# Designing a minibinder for a glyoxalase-like domain

Burying oily side chains pays, while burying unpaired charges costs. The site on this glyoxalase-like domain-containing protein presents both, with aromatic and aliphatic residues among proline-rich and charged loops. How should a 91-residue minibinder cover it? Every structure here is computed, and every verdict on binding is drawn from those models, with nothing measured.

Target: MSREVQITVDCHDPARLSAFWREVLGYVHPAPPGVDLPDGADPLAAWDEFLERMGVPEDKRNERSAIEDPEGRGPRLFFQKVPEGKTAKNRLHLDVRVDPGLSGEERMAALETECERLVALGATRLRRHEPEPPFSAGFIVMADPEGNEFCLD

Starting binder: GEEEEIDERIKKYMAILVLDLMGRNLSKSKRDKVVDKFVENFGLDEEEIEEMASSDRDSLADEFSSRDLDGIRLFLSFFFGDDFDFLFFDR

Predicted starting complex, target first:
């Protein structure tokens, strides 16, 4: 029997970083308990309002965030605020499958298009690894807004 | 108003859910910390929490979907982070 996992991300800004990874993965923030969010509503603004109503001090409202797969297939990402900064390369990273139905030059073009989109959202392009068929399909290494490395492949 | 009553029901349901999910095997120290956090932040005392757990659980459960559990889980993490073993709530 396989086990489910959650990915926990230590970070400086859980709201911002969870919003970035929401856009990378097509995930969603959960709505606050008992709140029905209309389509297009900002879930992070709804959380700020909810936390205020519940008496959470303003300086404690960005201690945590989370996003989940709306289809229930992938792992939940949980973001927690920590005082420590990143000092070295991450020993784990995510490989984001951009368009697994493509191959060759079309696949690499899709990776480049996604890379440009993510840079506009605050990521950094680090390098491109060329395809070496039949052993390597190529990929792009990026960093999220807090410098955590990940790959588009 | 109606929004205020819904918020109070949410607070009470969350107190019940925390007590049930954490189980009756909690140490007295951890249980006291949970109750203290709810008293401090929501004005619910231990008697109110226990009374609510005995009488309104099924009614409150009907108001929440499985997606609400994800929201409740995130909200609880604001109160029980490093002061509690956070893995205790991690699924």
């Amino acid at each position: 029997m396989s086990r489910e996992v959650q990915i926990t991300v230590d970070c400086h800004d859980p709201a911002r970083l969870s919003a970035f990874w929401r856009e990378v993965l097509g995930y969603v923030h959960p709505a606050p308990p008992g709140v029905d969010l209309p389509d297009g509503a900002d879930p992070l603004a709804a959380w700020d309002e909810f936390l205020e109503r519940m008496g959470v001090p303003e300086d404690k409202r960005n201690e945590r965030s989370a996003i989940e797969d709306p289809e229930g297939r992938g792992p939940r990402l949980f973001f927690q605020k920590v005082p420590e900064g990143k000092t070295a390369k991450n020993r784990l990273h995510l490989d984001v499958r951009v368009d697994p139905g493509l191959s060759g030059e079309e696949r690499m073009a899709a990776l480049e298009t996604e890379c440009e989109r993510l840079v506009a959202l605050g990521a950094t392009r680090l390098r491109r690894h060329e395809p070496e068929p039949p052993f390597s399909a190529g990929f792009i290494v990026m960093a999220d807004p807090e410098g955590n490395e990940f790959c588009l492949d | 108003g109606e929004e205020e009553e819904i918020d109070e029901r949410i607070k009470k349901y969350m107190a019940i859910l925390v007590l049930d999910l954490m189980g009756r095997n909690l140490s007295k120290s951890k249980r006291d910390k949970v109750v203290d956090k709810f008293v401090e932040n929501f004005g619910l005392d231990e008697e109110e929490i226990e009374e609510m757990a005995s009488s309104d659980r099924d009614s409150l459960a009907d108001e929440f979907s499985s997606r609400d559990l994800d929201g409740i889980r995130l909200f609880l993490s604001f109160f029980f982070g490093d002061d509690f073993d956070f893995l205790f709530f991690d699924r």

Mutations always refer to the binder. Each trial alters the reference, the best design so far, and its mutations carry forward only if the variant replaces that reference.

## Helix 5 and the rim of the interface

Problem: In trial 1, what does K11->S/R67->P/F79->D/F86->H do? Binder K11 lies against target M54, F79 grazes target V56, and R67 and F86 have no lasting partners.

Solution: The variant is a poorer predicted binder, with no reliable placement on the target. Proline may disturb helix 5, and aspartate may put charge near oily surface, but neither effect is isolated.

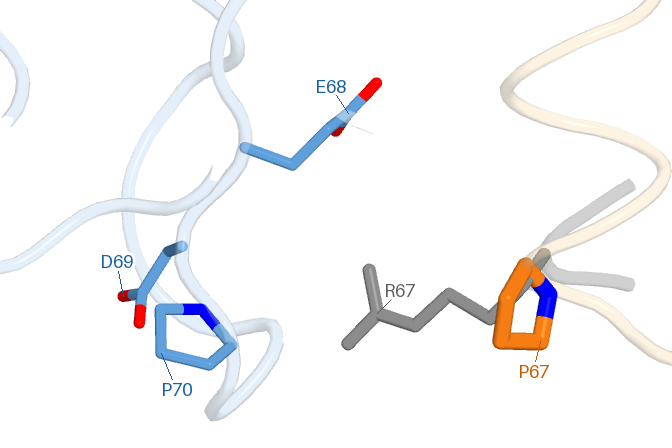
R67->P near target E68, D69 and P70, with the old side chain gray, the new one orange and target residues blue. Throughout, dashed lines are the polar contacts of just the one model drawn; a bond that most other predictions lack is treated as absent in the text.

Problem: Trial 2 makes M22->A/N41->Q/D70->R/G81->L. Binder D70 sits beside target E68, N41 and G81 brush target M54 and R64 respectively, and M22 has no steady contact. What follows?

Solution: The set is predicted to strengthen binding and becomes the reference. R70 forms a salt bridge with target E68, Q41 hydrogen-bonds to the backbone of target M54 and G55, and L81 meets target E63. Turning repulsion into attraction plausibly helps, though the mutations share the credit.

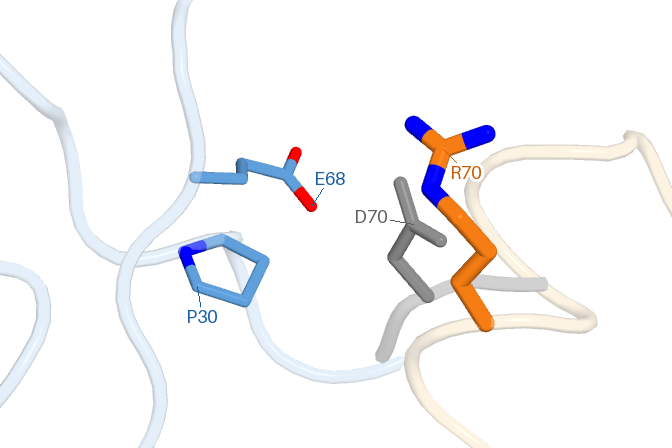
D70->R with target P30 and E68.

Problem: Binder Q41 now bonds to the backbone of target M54 and G55. How does Q41->R fare in trial 3?

Solution: Predicted binding is about the same, so Q41 stays. Arginine only skims target G55 and P57, suggesting that those hydrogen bonds are not essential.

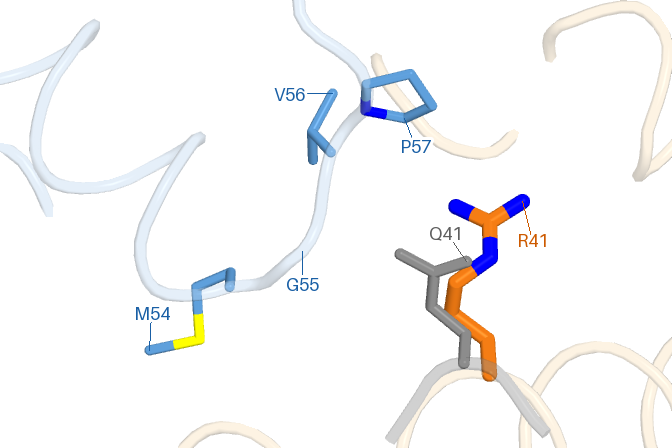
Q41->R beside target M54, G55, V56 and P57.

Problem: Binder D68 rests on target P33 and hydrogen-bonds to the backbone of target G34. What happens with D68->Q in trial 4?

Solution: The model sees little difference, and the reference stands. Q68 has no stable partner, and the binder shifts, bringing I6 onto target F50 and M54 while D7 loses its salt bridge to target R53. Gains and losses may cancel.

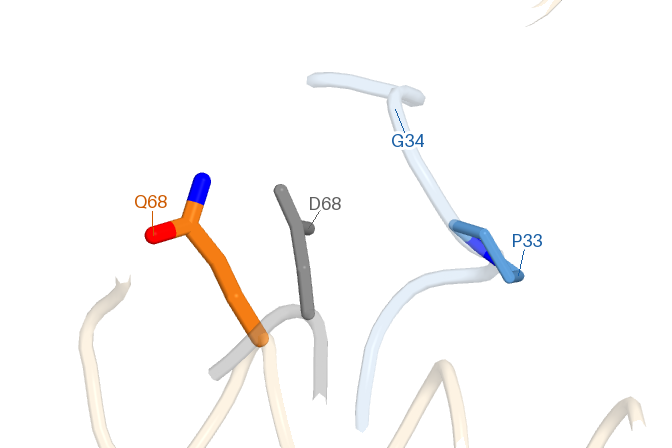
D68->Q with target P33 and G34.

## Helix 5 and the loop beyond it

Problem: Trial 5 introduces F78->Y/D82->L. Binder F78 touches target L51, R61 and R64, while D82 pairs with target K60. What is the result?

Solution: This is a better predicted binder and the new reference. Y78 lies across target R64, S65, A66 and F78 and hydrogen-bonds to target R76, while L82 contacts target E63 and R64. Tyrosine's ring and hydroxyl may suit this partly polar strand surface, though leucine could also contribute.

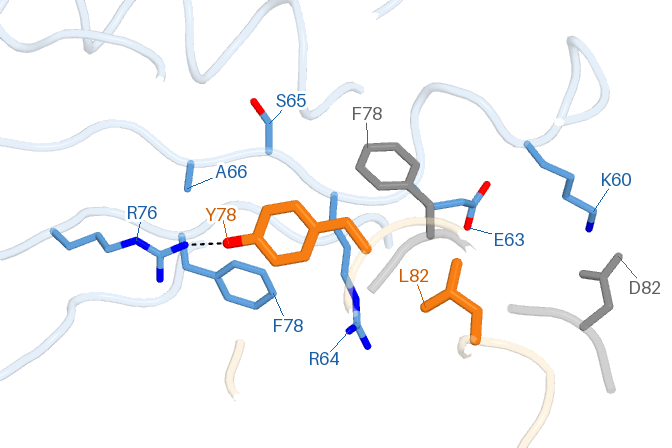
F78->Y/D82->L among target K60, E63, R64, S65, A66, R76 and F78.

Problem: Binder D85, in the loop, has no steady target contact. What does D85->G do in trial 6?

Solution: Binding is much less likely, by the model, and D85 stays. Glycine makes no contact either, but binder S77 loses its backbone hydrogen bond to target R64. Direct contacts cannot explain this, though a looser loop might unsettle the adjoining helix.

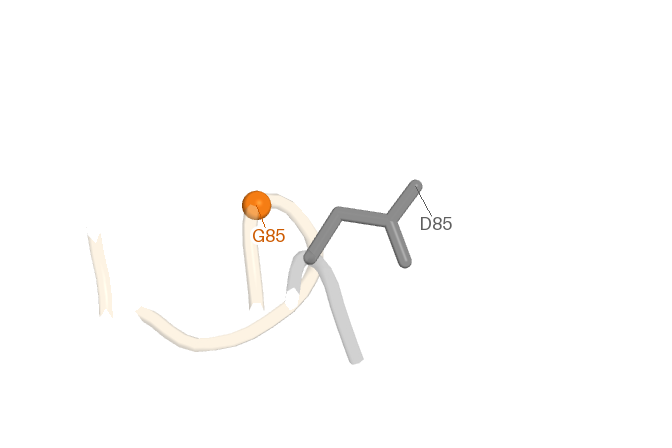
D85->G, with no target residue near enough to draw.

Problem: How does trial 7, R73->E/F75->L/Y78->T/F79->I, compare? Binder R73 has no regular partner, F75 covers target W47, F50, L51, M54 and V56, Y78 lies on the strands, and F79 meets target W47, L51 and R61.

Solution: These mutations are predicted to weaken binding and are dropped. The binder moves, L75 holds only target F50 and M54, and E73, T78 and I79 hardly reach the target. Smaller side chains probably leave gaps where the rings sat.

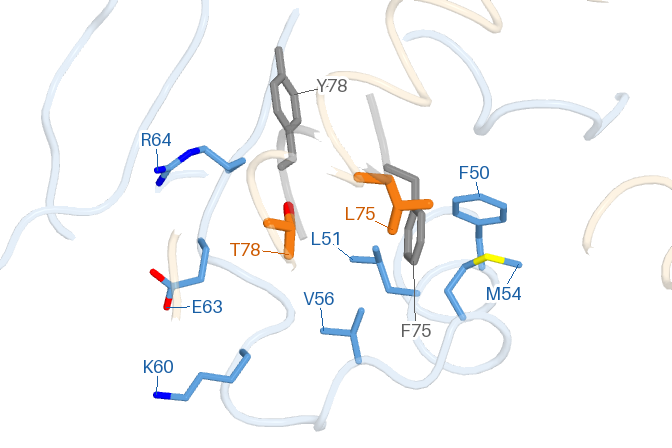
F75->L/Y78->T with target F50, L51, M54, V56, K60, E63 and R64.

## Helices 1 and 5 at the target's helix and loops

Problem: Binder D7 pairs with target R53 and touches target M54, while L82 leans on target E63 and R64. What comes of D7->W/L82->E in trial 8?

Solution: The variant is a far poorer predicted binder, with no dependable pose, and is discarded. Tryptophan removes a salt bridge and adds bulk, while glutamate might repel target E63. Earlier designs docked with an acid at binder position 82, so charge there is an incomplete explanation.

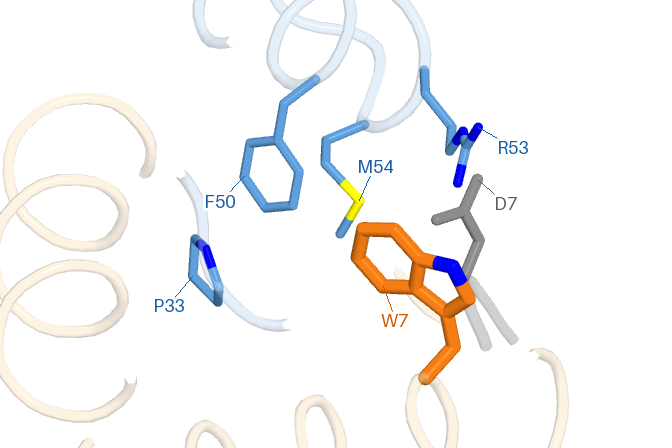
D7->W near target P33, F50, R53 and M54.

Problem: Trial 9 combines D68->N/L74->E. Binder D68 bonds to the backbone of target G34, and L74 sits on target P30. How does it fare?

Solution: Predicted binding weakens sharply, so the reference is kept. The model cannot place this variant confidently. Glutamate may be awkward against proline, but with asparagine introduced alongside it, the cause remains open.

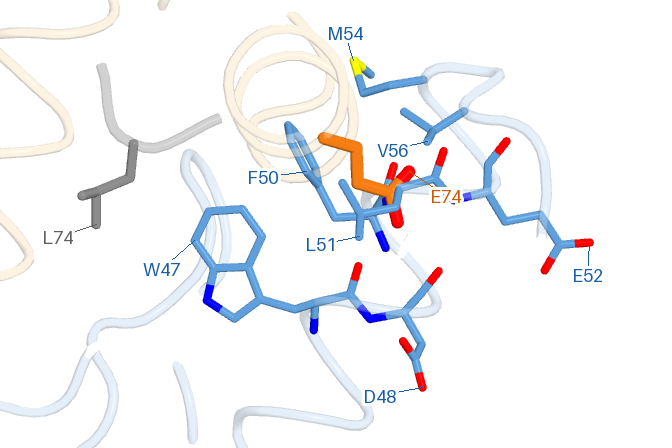
L74->E, with the variant laid onto the earlier design's pose, beside target W47, D48, F50, L51, E52, M54 and V56.

Problem: Binder K11 touches target M54, and F75 spans the patch from target W47 to V56. What does K11->I/F75->V do in trial 10?

Solution: By the model, this variant is far less likely to bind, and it is set aside. I11 still meets target M54, but the pose changes and V75 misses target L51 and V56. Valine is probably too small for the patch, although it is not tested alone.

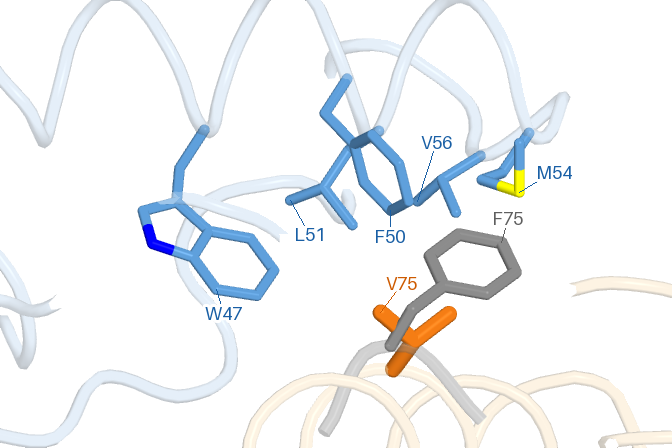
F75->V against target W47, F50, L51, M54 and V56.

## The binder's tail and aromatic face

Problem: Trial 11 makes Y78->F/R91->Q. Binder Y78 and R91 both touch target F78 and hydrogen-bond to target R76, R91 through its backbone. R91 also bonds to target Q80. What changes?

Solution: The result is a poorer predicted binder, which is not kept. The binder shifts, its F78 returns to target L51, R61 and R64, and Q91 makes no lasting contact. Losing either hold on the strands could be responsible.

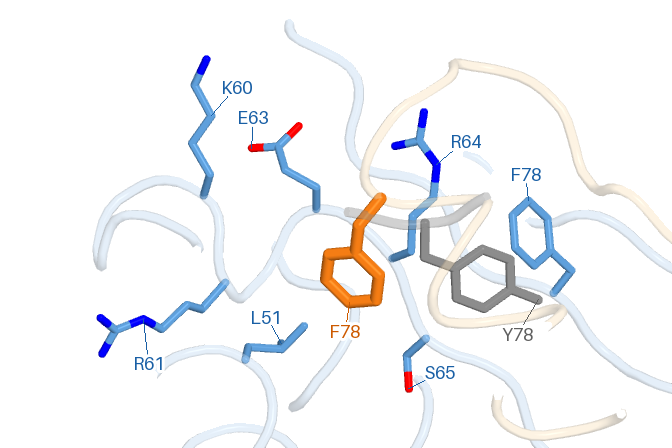
Y78->F with target L51, K60, R61, E63, R64, S65 and F78.

Problem: Binder L74 rests on target P30, and F79 on target W47, L51 and R61. What should we expect from L74->E/F79->H in trial 12?

Solution: Predicted binding is essentially unchanged, and the reference remains. E74 forms salt bridges with target R64 and R76, while H79 keeps target L51 and R61 and bonds to the backbone of target K60. These gains may offset lost salt bridges at binder R67 and R70. Glutamate at 74 therefore cannot by itself account for trial 9.

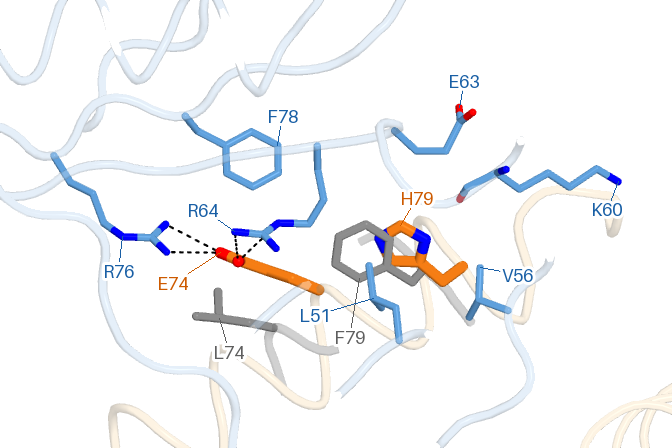
L74->E/F79->H among target L51, V56, K60, E63, R64, R76 and F78.

Problem: Binder R91 engages target R76, F78 and Q80. What is the effect of R91->E in trial 13?

Solution: It is predicted to weaken binding greatly, so arginine stays. E91 finds no steady partner, and binder Y78 loses its hydrogen bond to target R76. Since glutamine also lets go, arginine's reach and hydrogen-bond donors probably help anchor the tail.

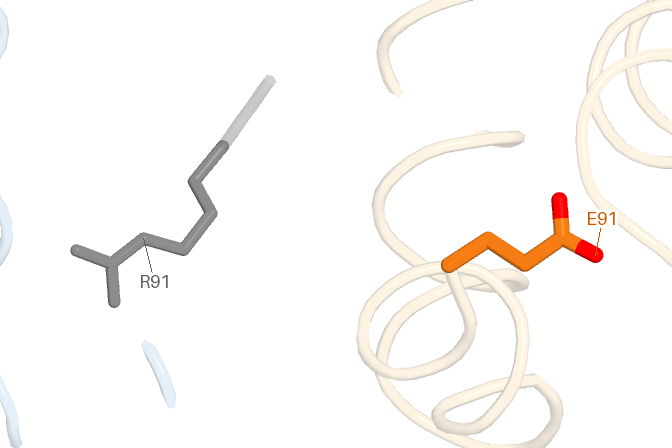
R91->E, with the old binder laid onto the new pose and no target residue within drawing range.

Problem: Trial 14 makes F79->I alone, where the binder's ring contacts target W47, L51 and R61. What happens?

Solution: This much poorer predicted binder is rejected. I79 has no stable contact, and the binder repositions. Given the histidine variant in trial 12, a flat ring seems to matter more here than oiliness alone.

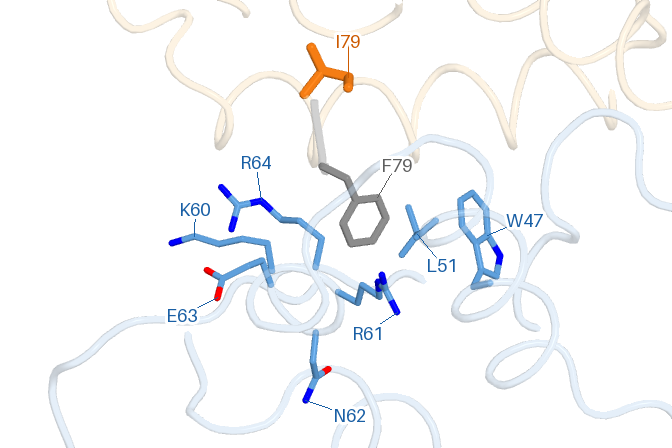
F79->I near target W47, L51, K60, R61, N62, E63 and R64.

## Helix 2 and the middle of helix 5

Problem: Binder V39, in helix 2, has no lasting target contact. How does V39->M perform in trial 15?

Solution: The variant is more likely to bind, by the model, and takes over as the reference. M39 also stays off the target, while binder I6 gains target G34 and Q41 stops packing against target G55. The contacts offer no clear explanation, and better internal packing is only a guess.

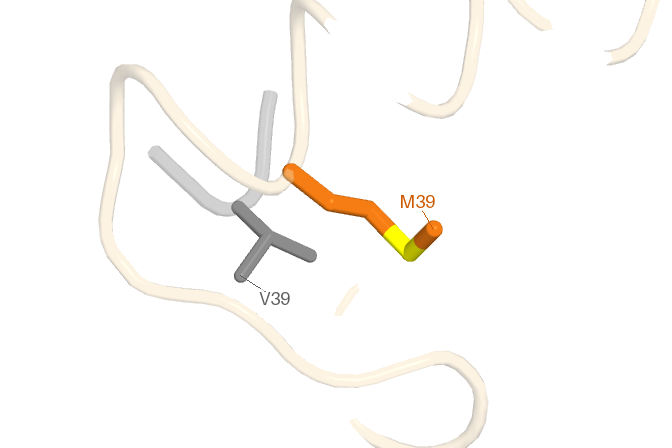
V39->M, with no target residue close enough to show.

Problem: Binder F75 covers the target's oily patch, and S77 makes a backbone hydrogen bond to target R64. What does trial 16, F75->I/S77->D, bring?

Solution: Predicted binding falls steeply, and both mutations are dropped. No trustworthy pose emerges. As with leucine and valine, isoleucine may underfill the patch, though aspartate could also be costly to bury.

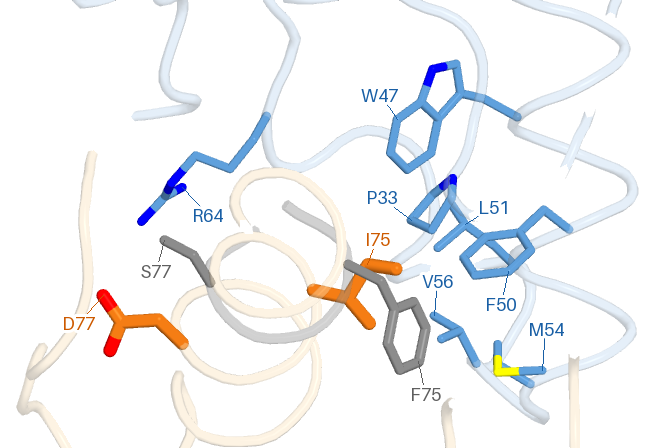
F75->I/S77->D with target P33, W47, F50, L51, M54, V56 and R64.

Problem: Trial 17 makes G71->A/L74->I. Binder G71 grazes target A31, P33 and W47, and L74 contacts target P30 and W47. What is the outcome?

Solution: The pair is predicted to strengthen binding and becomes the reference. A71 settles against target P33, while I74 keeps leucine's partners. Alanine may fill a small gap and steady the helix, but its share cannot be separated from isoleucine's.

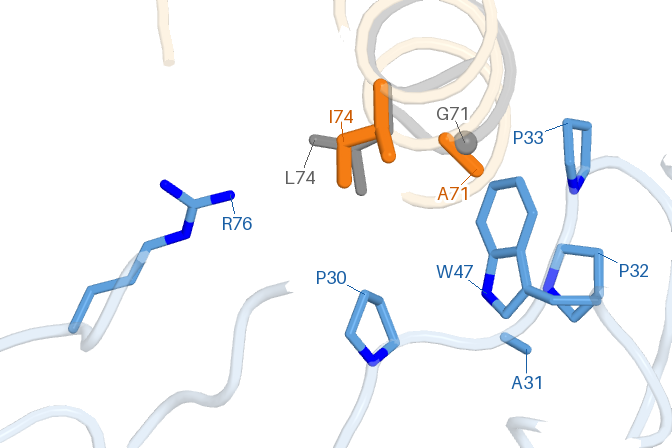
G71->A/L74->I beside target P30, A31, P32, P33, W47 and R76.

## What this target wants

The best design comes from trial 17 and carries M22->A/V39->M/N41->Q/D70->R/G71->A/L74->I/F78->Y/G81->L/D82->L. It is a far better predicted binder than the start, with a confidently modelled interface.

Final binder: GEEEEIDERIKKYMAILVLDLAGRNLSKSKRDKVVDKFMEQFGLDEEEIEEMASSDRDSLADEFSSRDLRAIRIFLSYFFLLDFDFLFFDR

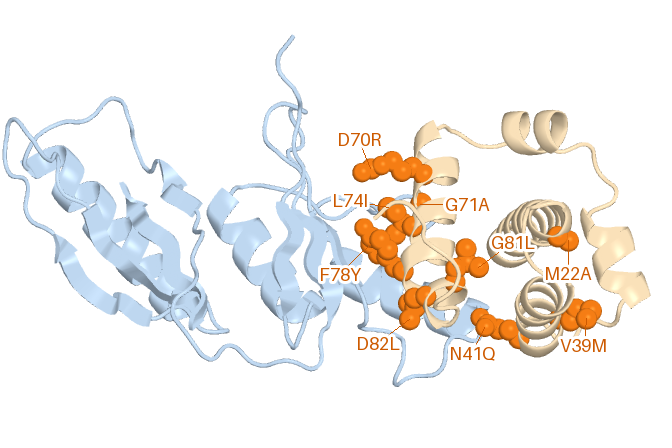
The final complex, with the target pale blue, the binder pale orange and side chains that differ from the start as orange spheres.

The predictions favor an aromatic face on binder helix 5: F75 over target W47, F50, L51, M54 and V56, a ring at 79 against target L51 and R61, and Y78 on the strands, bonding to target R76. Small A71 and aliphatic I72 and I74 complement target P30 and P33.

Around that core, the favored design pairs binder E3 and D7 with target R53, R67 with target D36, and R70 with target E68, while R91 holds the tail against the strands. Binder positions 41 and 68 each tolerate the substitution tried alone there.

The models argue against swapping the rings for aliphatic side chains, most clearly at binder position 79, since the evidence at 75 and 78 comes from combined mutations. They also disfavor glutamate at 91 and glycine at 85. As binder positions 39 and 85 show, residues that make no steady target contact can still change predicted binding.